# Lab notes: a nanobody against a glycolipid transfer protein domain

The target is a glycolipid transfer protein domain-containing protein from a mollusc. Proteins of this family are mostly helical and carry glycolipids between membranes.

Target sequence: MATFNKDKKHDFNLEIVLDSFKKCISEDQKVILLEYLSAYHELCRFFKLTGQIFSFVARDLEKKMKAIEYHLNSQHGNSYKTVQSMVAFEVQNKTALVKHPHAAGTRTLIRLHQALEFILAFMIRIREGDEHELMSKLAWEVYIETLYQHHGWFTRKLAALAVYMLPTKKQLIDVMCKHDYDRVMELVQQVVETGQPVYNMIQEVLKSNDLLHAL

The binder is a nanobody, a single antibody domain that usually meets its target through three loops, CDR1 to CDR3. Residues are numbered sequentially along each chain.

Starting binder: QVQLQESGGGLVQAGGSLRLSCAASERLSSLPAMGWFRQAPGREREFLAQIFVALGITYYAESVKDRTTISRDNAKNTVYLEMNNLNADDTGIYFCAATKDIWEGDRDEMDYWGQGTQVTVSS

Predicted complex (target, then binder):
């Protein structure tokens, strides 16, 4: 069996995710949208390395990030510097949930926010689980707890397939960092600790604008 | 804006087969999922089949899975529905649908829908 992620190319770096989340919260307690997207861009690298079905998930997430970047690079880009200013701008203009022709940044953020809940919860399970536990079982349990309620039957079927095709824990750890097990677990813990405040701040922005269940 | 055009509907004999086509205005590689639905008179729209285009992975409604096949032809940007052993209950309008967003969930959240094609099963 070929060794998964023998790494002549270290395409994914968990330290980059950590650094981006650390930079995500500004001194005035806003979520810096570019740093949020930077963390997500690195996370998409991870998905591309874990298997073919996850490459498709990564491409979908990249399309969402590009939708937000479109607005950042537009004439209204100053409104998109933080999550708070983006949501306020799009709510005021009644464009927050627009899907076509260009998806609203807020609509797109809601989907990224839901995915982040899954990602952080799954990282906790990876850190806490033992080597005998199936990654597919852990991921499905986390999916039920986080994303399932936001998805219909079609997406749930794709999620079940994606989860079923997850590699072993060892293979996932090798993708996350080629150092050692203890270093990977330390980084995972730090990513959760720095990412959770970012998630919580976005959750409050969405809640205060009645957007948590808008989709 | 993706446009979907169904064809192949019409009158079909009971016990016969149908083959519907759905031509997309974009490459199928840009449409992660496509599917077929139908609506009988006075009933809600019903899922029939879906295909995850990139990998050719298919899903079918339990009620029709033993007589239904969804397939694709990437060169023609077309998805097909074949259904055998038709009966009167298969009469209805058949819709093609597609989505670019795998996170959008339920069948009612498919991004793009065709106009539909009528299939009528005669005895």

The starting design folds as a nanobody, but how it sits is unsettled: the model cannot place it on the target with confidence, so its early contacts are unknown. Structures and effects alike are computed, not measured; each effect rests on how a predicted complex is judged. Whether any of these designs binds is unknown.

Each trial mutates the parent, meaning the best design so far. A mutant becomes the new parent only if it is predicted to do better.

## Trial 1: F52G

The entry for F52G lists its predicted effect on binding as unfavorable. The parent remains the starting design.

Binder residue 52 lies in CDR2. Neither version gives a trustworthy pose, so contacts cannot explain the drop. Glycine has no side chain, and losing a large aromatic group may remove grip that the loop needs.

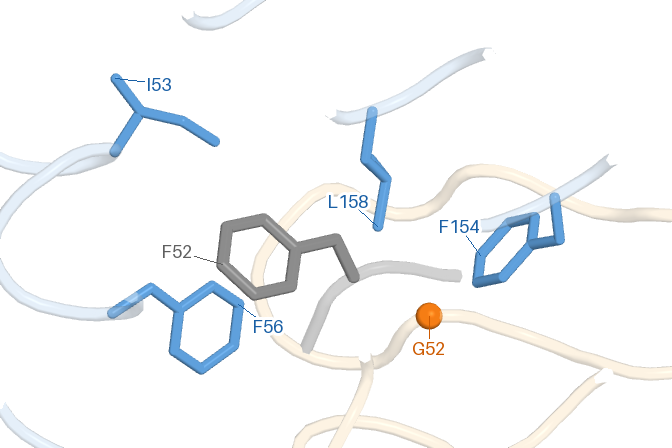
Close-up of F52G, with the old side chain in gray, the new one in orange and target residues I53, F56, F154 and L158 in blue. In every panel, a dashed line is a polar contact in that particular model; a bond that most other predictions lack is treated as absent in the text.

## Trial 2: G105A

Summary line: G105A and predicted binding to the target. Direction: none. The parent stays as it was.

Binder residue 105 is in CDR3. With alanine there, the model shows the new methyl group against the target's F154. The parent has no reliable pose to compare. One methyl adds little surface, which may be why the prediction hardly moves.

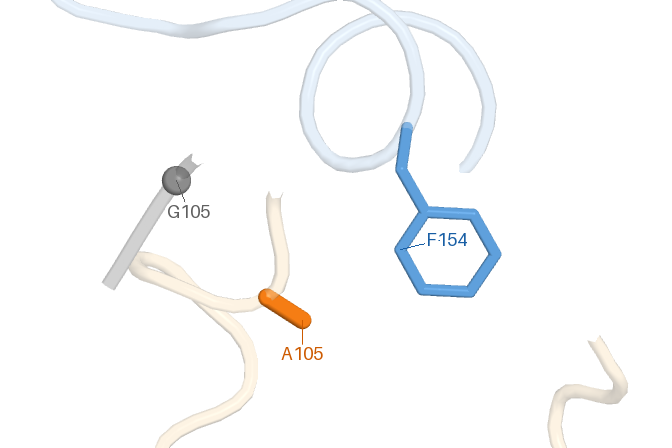
Close-up of G105A, with the old binder laid onto the new pose and target residue F154 drawn.

## Trial 3: A54E

With A54E, the binder may well bind the target more avidly, according to the model. The mutation is carried forward into a new parent.

Residue 54 is in CDR2. The parent's alanine has no dependable contacts, whereas E54 rests against the target's F56 and forms a salt bridge with its R59. An acid facing a basic residue is a natural match, and that pairing probably contributes to the gain.

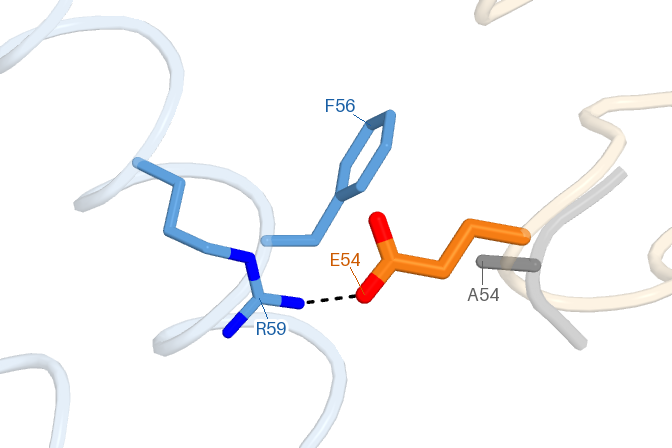
Close-up of A54E beside target residues F56 and R59.

## Trial 4: R107H

As far as predicted binding goes, R107H is neutral. The parent, carrying A54E, is kept.

R107, in the binder's CDR3, has no lasting contact with the target. H107 manages only a light touch on the target's F154, while the binder's L55 gains packing against I53. Exchanging one loosely placed side chain for another plausibly costs and earns little.

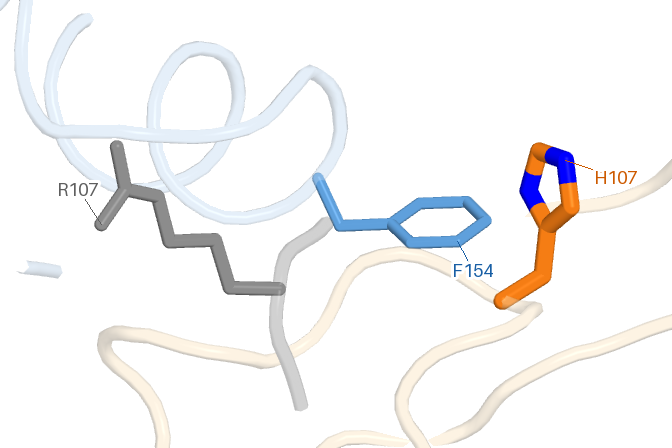
Close-up of R107H, with the old binder laid onto the new pose and target residue F154 drawn.

## Trial 5: L55R and Y112L

The entry for L55R with Y112L lists its predicted effect on binding as strongly unfavorable. Neither mutation is kept.

In the parent, L55 of CDR2 packs against the target's Q52 and F56, and Y112 of CDR3 lightly meets H100. The double mutant has no reliable pose, so both contacts are lost from view. Putting a charged arginine where a greasy leucine packed is a likely cause, but the pair leaves the blame undivided.

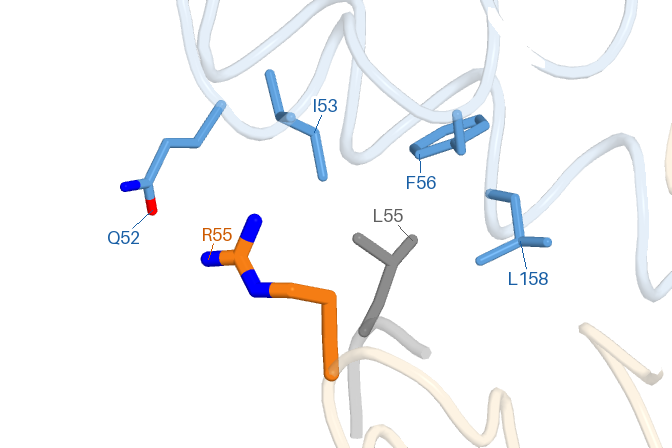
Close-up of L55R with target residues Q52, I53, F56 and L158.

## Trial 6: F52W and I57H

Summary line: F52W with I57H and predicted binding to the target. Direction: downward. The parent is unchanged.

Both positions are in CDR2. In the parent, F52 packs on the target's F154 and L158, and I57 packs on L161. The double mutant cannot be placed confidently. Histidine is more polar than isoleucine and may suit a greasy neighbor like L161 poorly, though this trial cannot separate the two mutations.

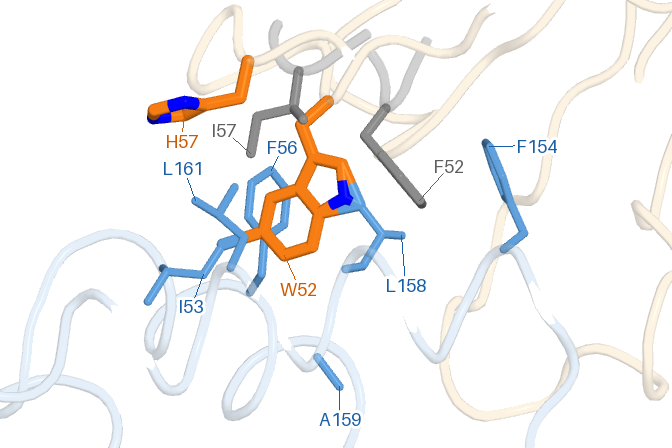
Close-up of F52W and I57H with target residues I53, F56, F154, L158, A159 and L161.

## Trial 7: E54W and D111N

With E54W and D111N, the binder may well bind the target much less avidly, by the model's estimate. Both are dropped.

The parent's E54 packs on the target's F56 and pairs with R59; its D111, in CDR3, forms a salt bridge with K99. Each mutation removes a negative charge that faces a positive one, and the mutant has no reliable pose. Losing that charge pairing is a reasonable explanation, with the shares unknown.

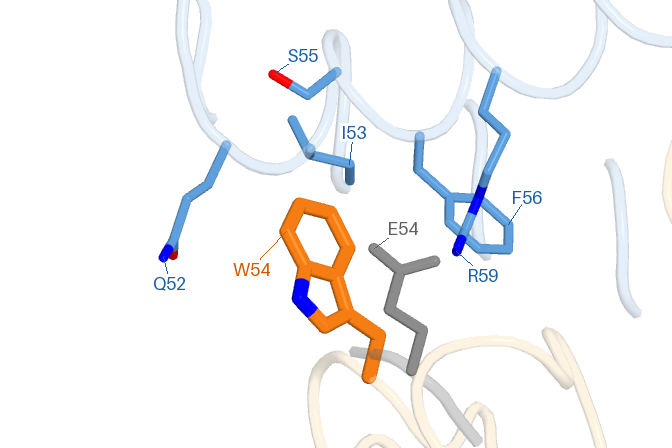
Close-up of E54W with target residues Q52, I53, S55, F56 and R59.

## Trial 8: W103F and Y112L

As far as predicted binding goes, W103F with Y112L is neutral. The parent stays.

W103, in CDR3, packs on the target's V57, H151 and T155 and hydrogen-bonds to D60. F103 packs on F56, V57, D60 and T155, and its backbone bonds to R111. L112 loses the tyrosine's light touch on H100. The whole pose shifts: the D111 salt bridge with K99 goes, while the binder's A33, F47 and F52 gain contacts with F154, W153 and K157 respectively. These gains and losses may roughly cancel.

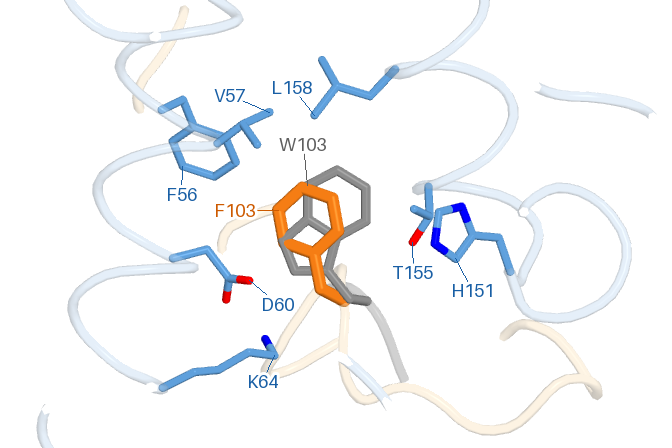
Close-up of W103F with target residues F56, V57, D60, K64, H151, T155 and L158.

## Trial 9: D101S and W103F

The entry for D101S with W103F lists its predicted effect on binding as null. Neither is carried forward.

In the parent, D101 of CDR3 forms a salt bridge with the target's K64 but also lies near D60, another acid. S101 keeps a hydrogen bond to K64. F103 retains much of the tryptophan's packing, on V57, D60, H151 and T155, with a backbone bond to R111. Elsewhere, F47 gains W153 and L55 gains I53. Serine gives up both an attraction and a repulsion, which may explain the even result.

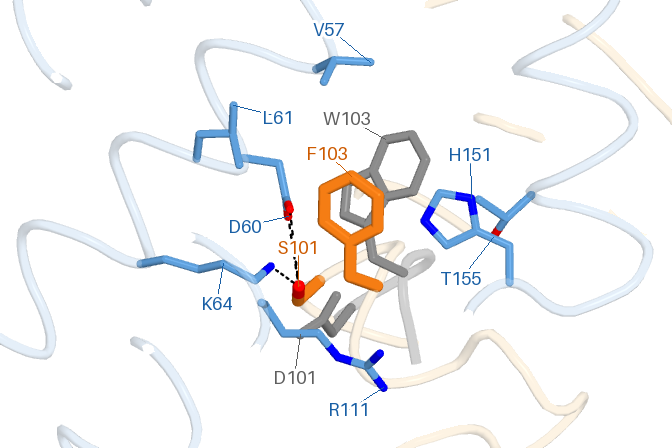
Close-up of W103F and D101S with target residues V57, D60, L61, K64, R111, H151 and T155.

## Trial 10: L55N

Summary line: L55N and predicted binding to the target. Direction: downward. The parent keeps its leucine.

This mutation stands alone. L55 packs on the target's Q52 and F56; with N55 the model loses its confident pose. Asparagine is polar and offers less greasy surface, so it probably makes a poorer partner for F56.

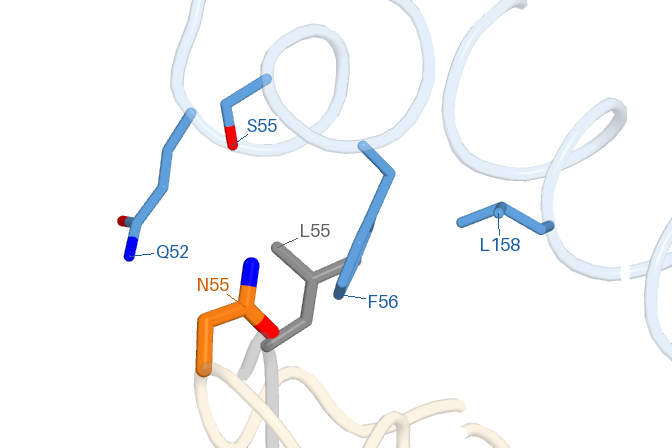
Close-up of L55N with target residues Q52, S55, F56 and L158.

## Trial 11: D106E

With D106E, the binder may well bind the target more avidly, the model suggests. The mutation joins A54E in the new parent.

Residue 106 is in CDR3. Its own contact weakens: D106 packs on the target's G152, while E106 only grazes it. The gains lie elsewhere, with L55 and I57 packing on I53, and R107 on W153. The charge is unchanged and the side chain is slightly longer; the contacts do not show how that produces the improvement.

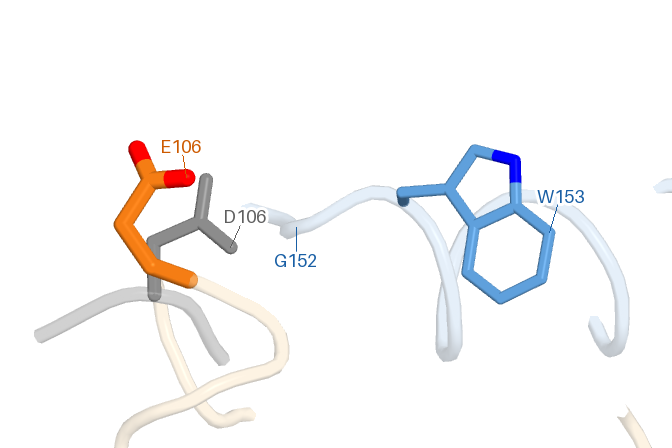
Close-up of D106E with target residues G152 and W153.

## Trial 12: F52W

As far as predicted binding goes, F52W is beneficial. It is carried forward.

Here the mutation is tested without I57H, and on a parent that now has E106. Phenylalanine and tryptophan pack on the same target residues, F56, F154 and L158. Y112 gains a hydrogen bond to H100, and W103 loses its packing on V57. Tryptophan's larger aromatic surface may simply fill this greasy patch better.

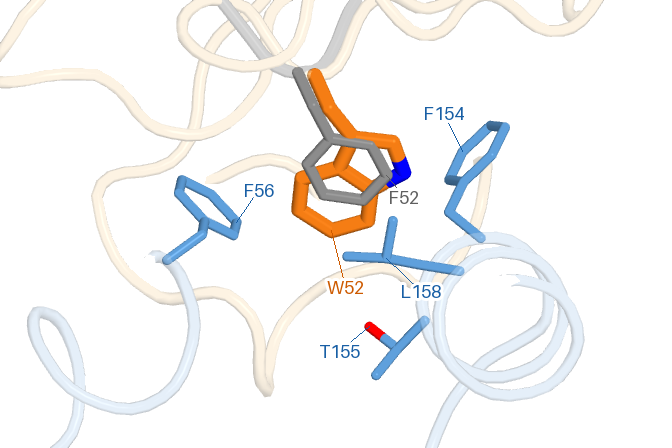
Close-up of F52W with target residues F56, F154, T155 and L158.

## Trial 13: W103E and E109T

The entry for W103E with E109T lists its predicted effect on binding as favorable. Both mutations enter the new parent.

The parent's W103 hydrogen-bonds to the target's D60 and packs on K64, R111, A115, L147 and H151. E103 packs only on R111 and H151, but adds a salt bridge with K64 and a hydrogen bond to H151, despite lying near the acidic D60. At 109, also in CDR3, glutamate has no steady contact, while T109 forms a backbone hydrogen bond to K99. An acid among basic residues may repay the lost packing, though the two mutations are not separated.

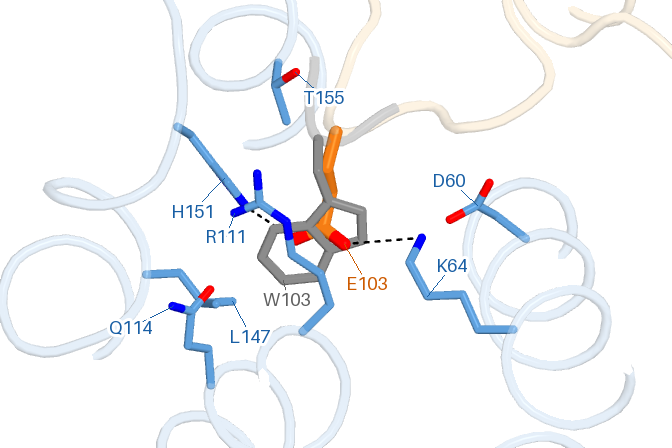
Close-up of W103E with target residues D60, K64, R111, Q114, L147, H151 and T155.

## Trial 14: P32S

Summary line: P32S and predicted binding to the target. Direction: none. The parent keeps its proline.

P32, in CDR1, packs on the target's F56. S32 only skims F56, D60 and K63, while I102 of CDR3 gains packing on L158. That new greasy contact may offset the one lost with proline.

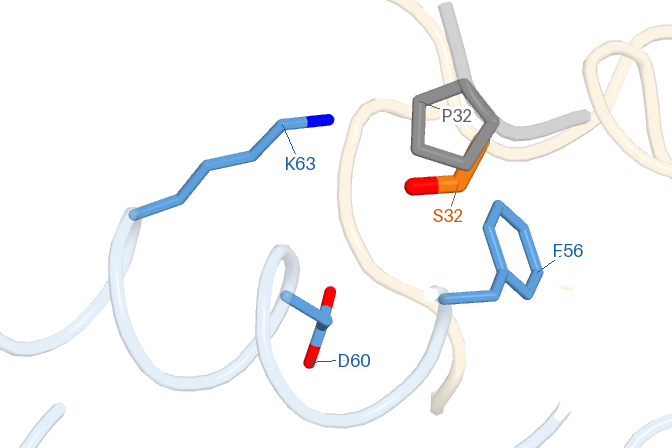
Close-up of P32S with target residues F56, D60 and K63.

## Trial 15: T99A and D101S

With T99A and D101S, the binder may well bind the target more avidly, in the model's view. Both are carried forward.

Residue 99 has no steady contact before or after. D101 again has its salt bridge with K64 and its unfavorable neighbor D60; S101 touches both lightly. I102 gains packing on L158, while E103 loses its contacts with H151. Easing the repulsion from D60 may help now that E103 also pairs with K64, but the credit belongs to the pair.

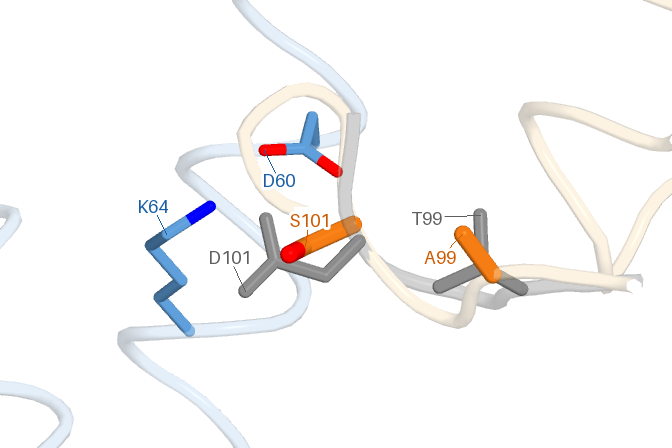
Close-up of D101S and T99A with target residues D60 and K64.

## The resulting design

The last parent is the overall best. It carries A54E, D106E, F52W, W103E, E109T, T99A and D101S, and is predicted to bind far better than the starting design, now with a confident pose.

Final binder: QVQLQESGGGLVQAGGSLRLSCAASERLSSLPAMGWFRQAPGREREFLAQIWVELGITYYAESVKDRTTISRDNAKNTVYLEMNNLNADDTGIYFCAAAKSIEEGERDTMDYWGQGTQVTVSS

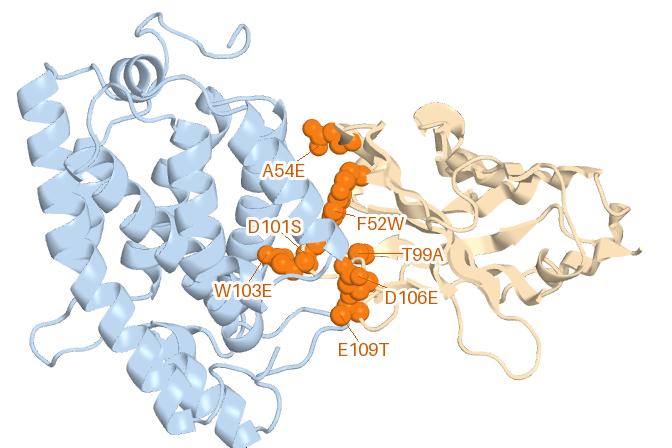
The whole final complex, with the target in pale blue, the binder in pale orange and the side chains that differ from the start as orange spheres.

## What this target wants from a binder

The modelled site joins a greasy, aromatic patch (I53, F56, V57, F154, L158 and L161) to a rim of basic residues (R59, K63, K64, K99, R107 and R111). The predictions favor a binder that answers both.

CDR2 covers the patch. Position 52 favors a large aromatic: tryptophan over phenylalanine, with glycine worse. Position 55 favors leucine; asparagine alone is worse, and arginine is far worse in a pair. Isoleucine at 57 packs on L161, and histidine there is suspect, since F52W does well without it. Between them, position 54 favors glutamate, which reaches R59.

CDR3 supplies more acid. D111 pairs with K99, and E104 with K99 and R107. E103 pairs with K64, though its benefit came alongside E109T. Glutamate is favored over aspartate at 106, where the final model shows it bonding to the backbone of W153 and F154. I102 adds greasy packing on F56, V57 and L158.

The predictions advise against polar or charged replacements at 55, and against giving up the acids at 54 and 111, although those two were only lost together. Acid near D60 is a compromise: serine at 101 is neutral in one pair and helpful in another, yet E103 is tolerated close by. Positions 32, 105 and 107 matter little in the single changes tried.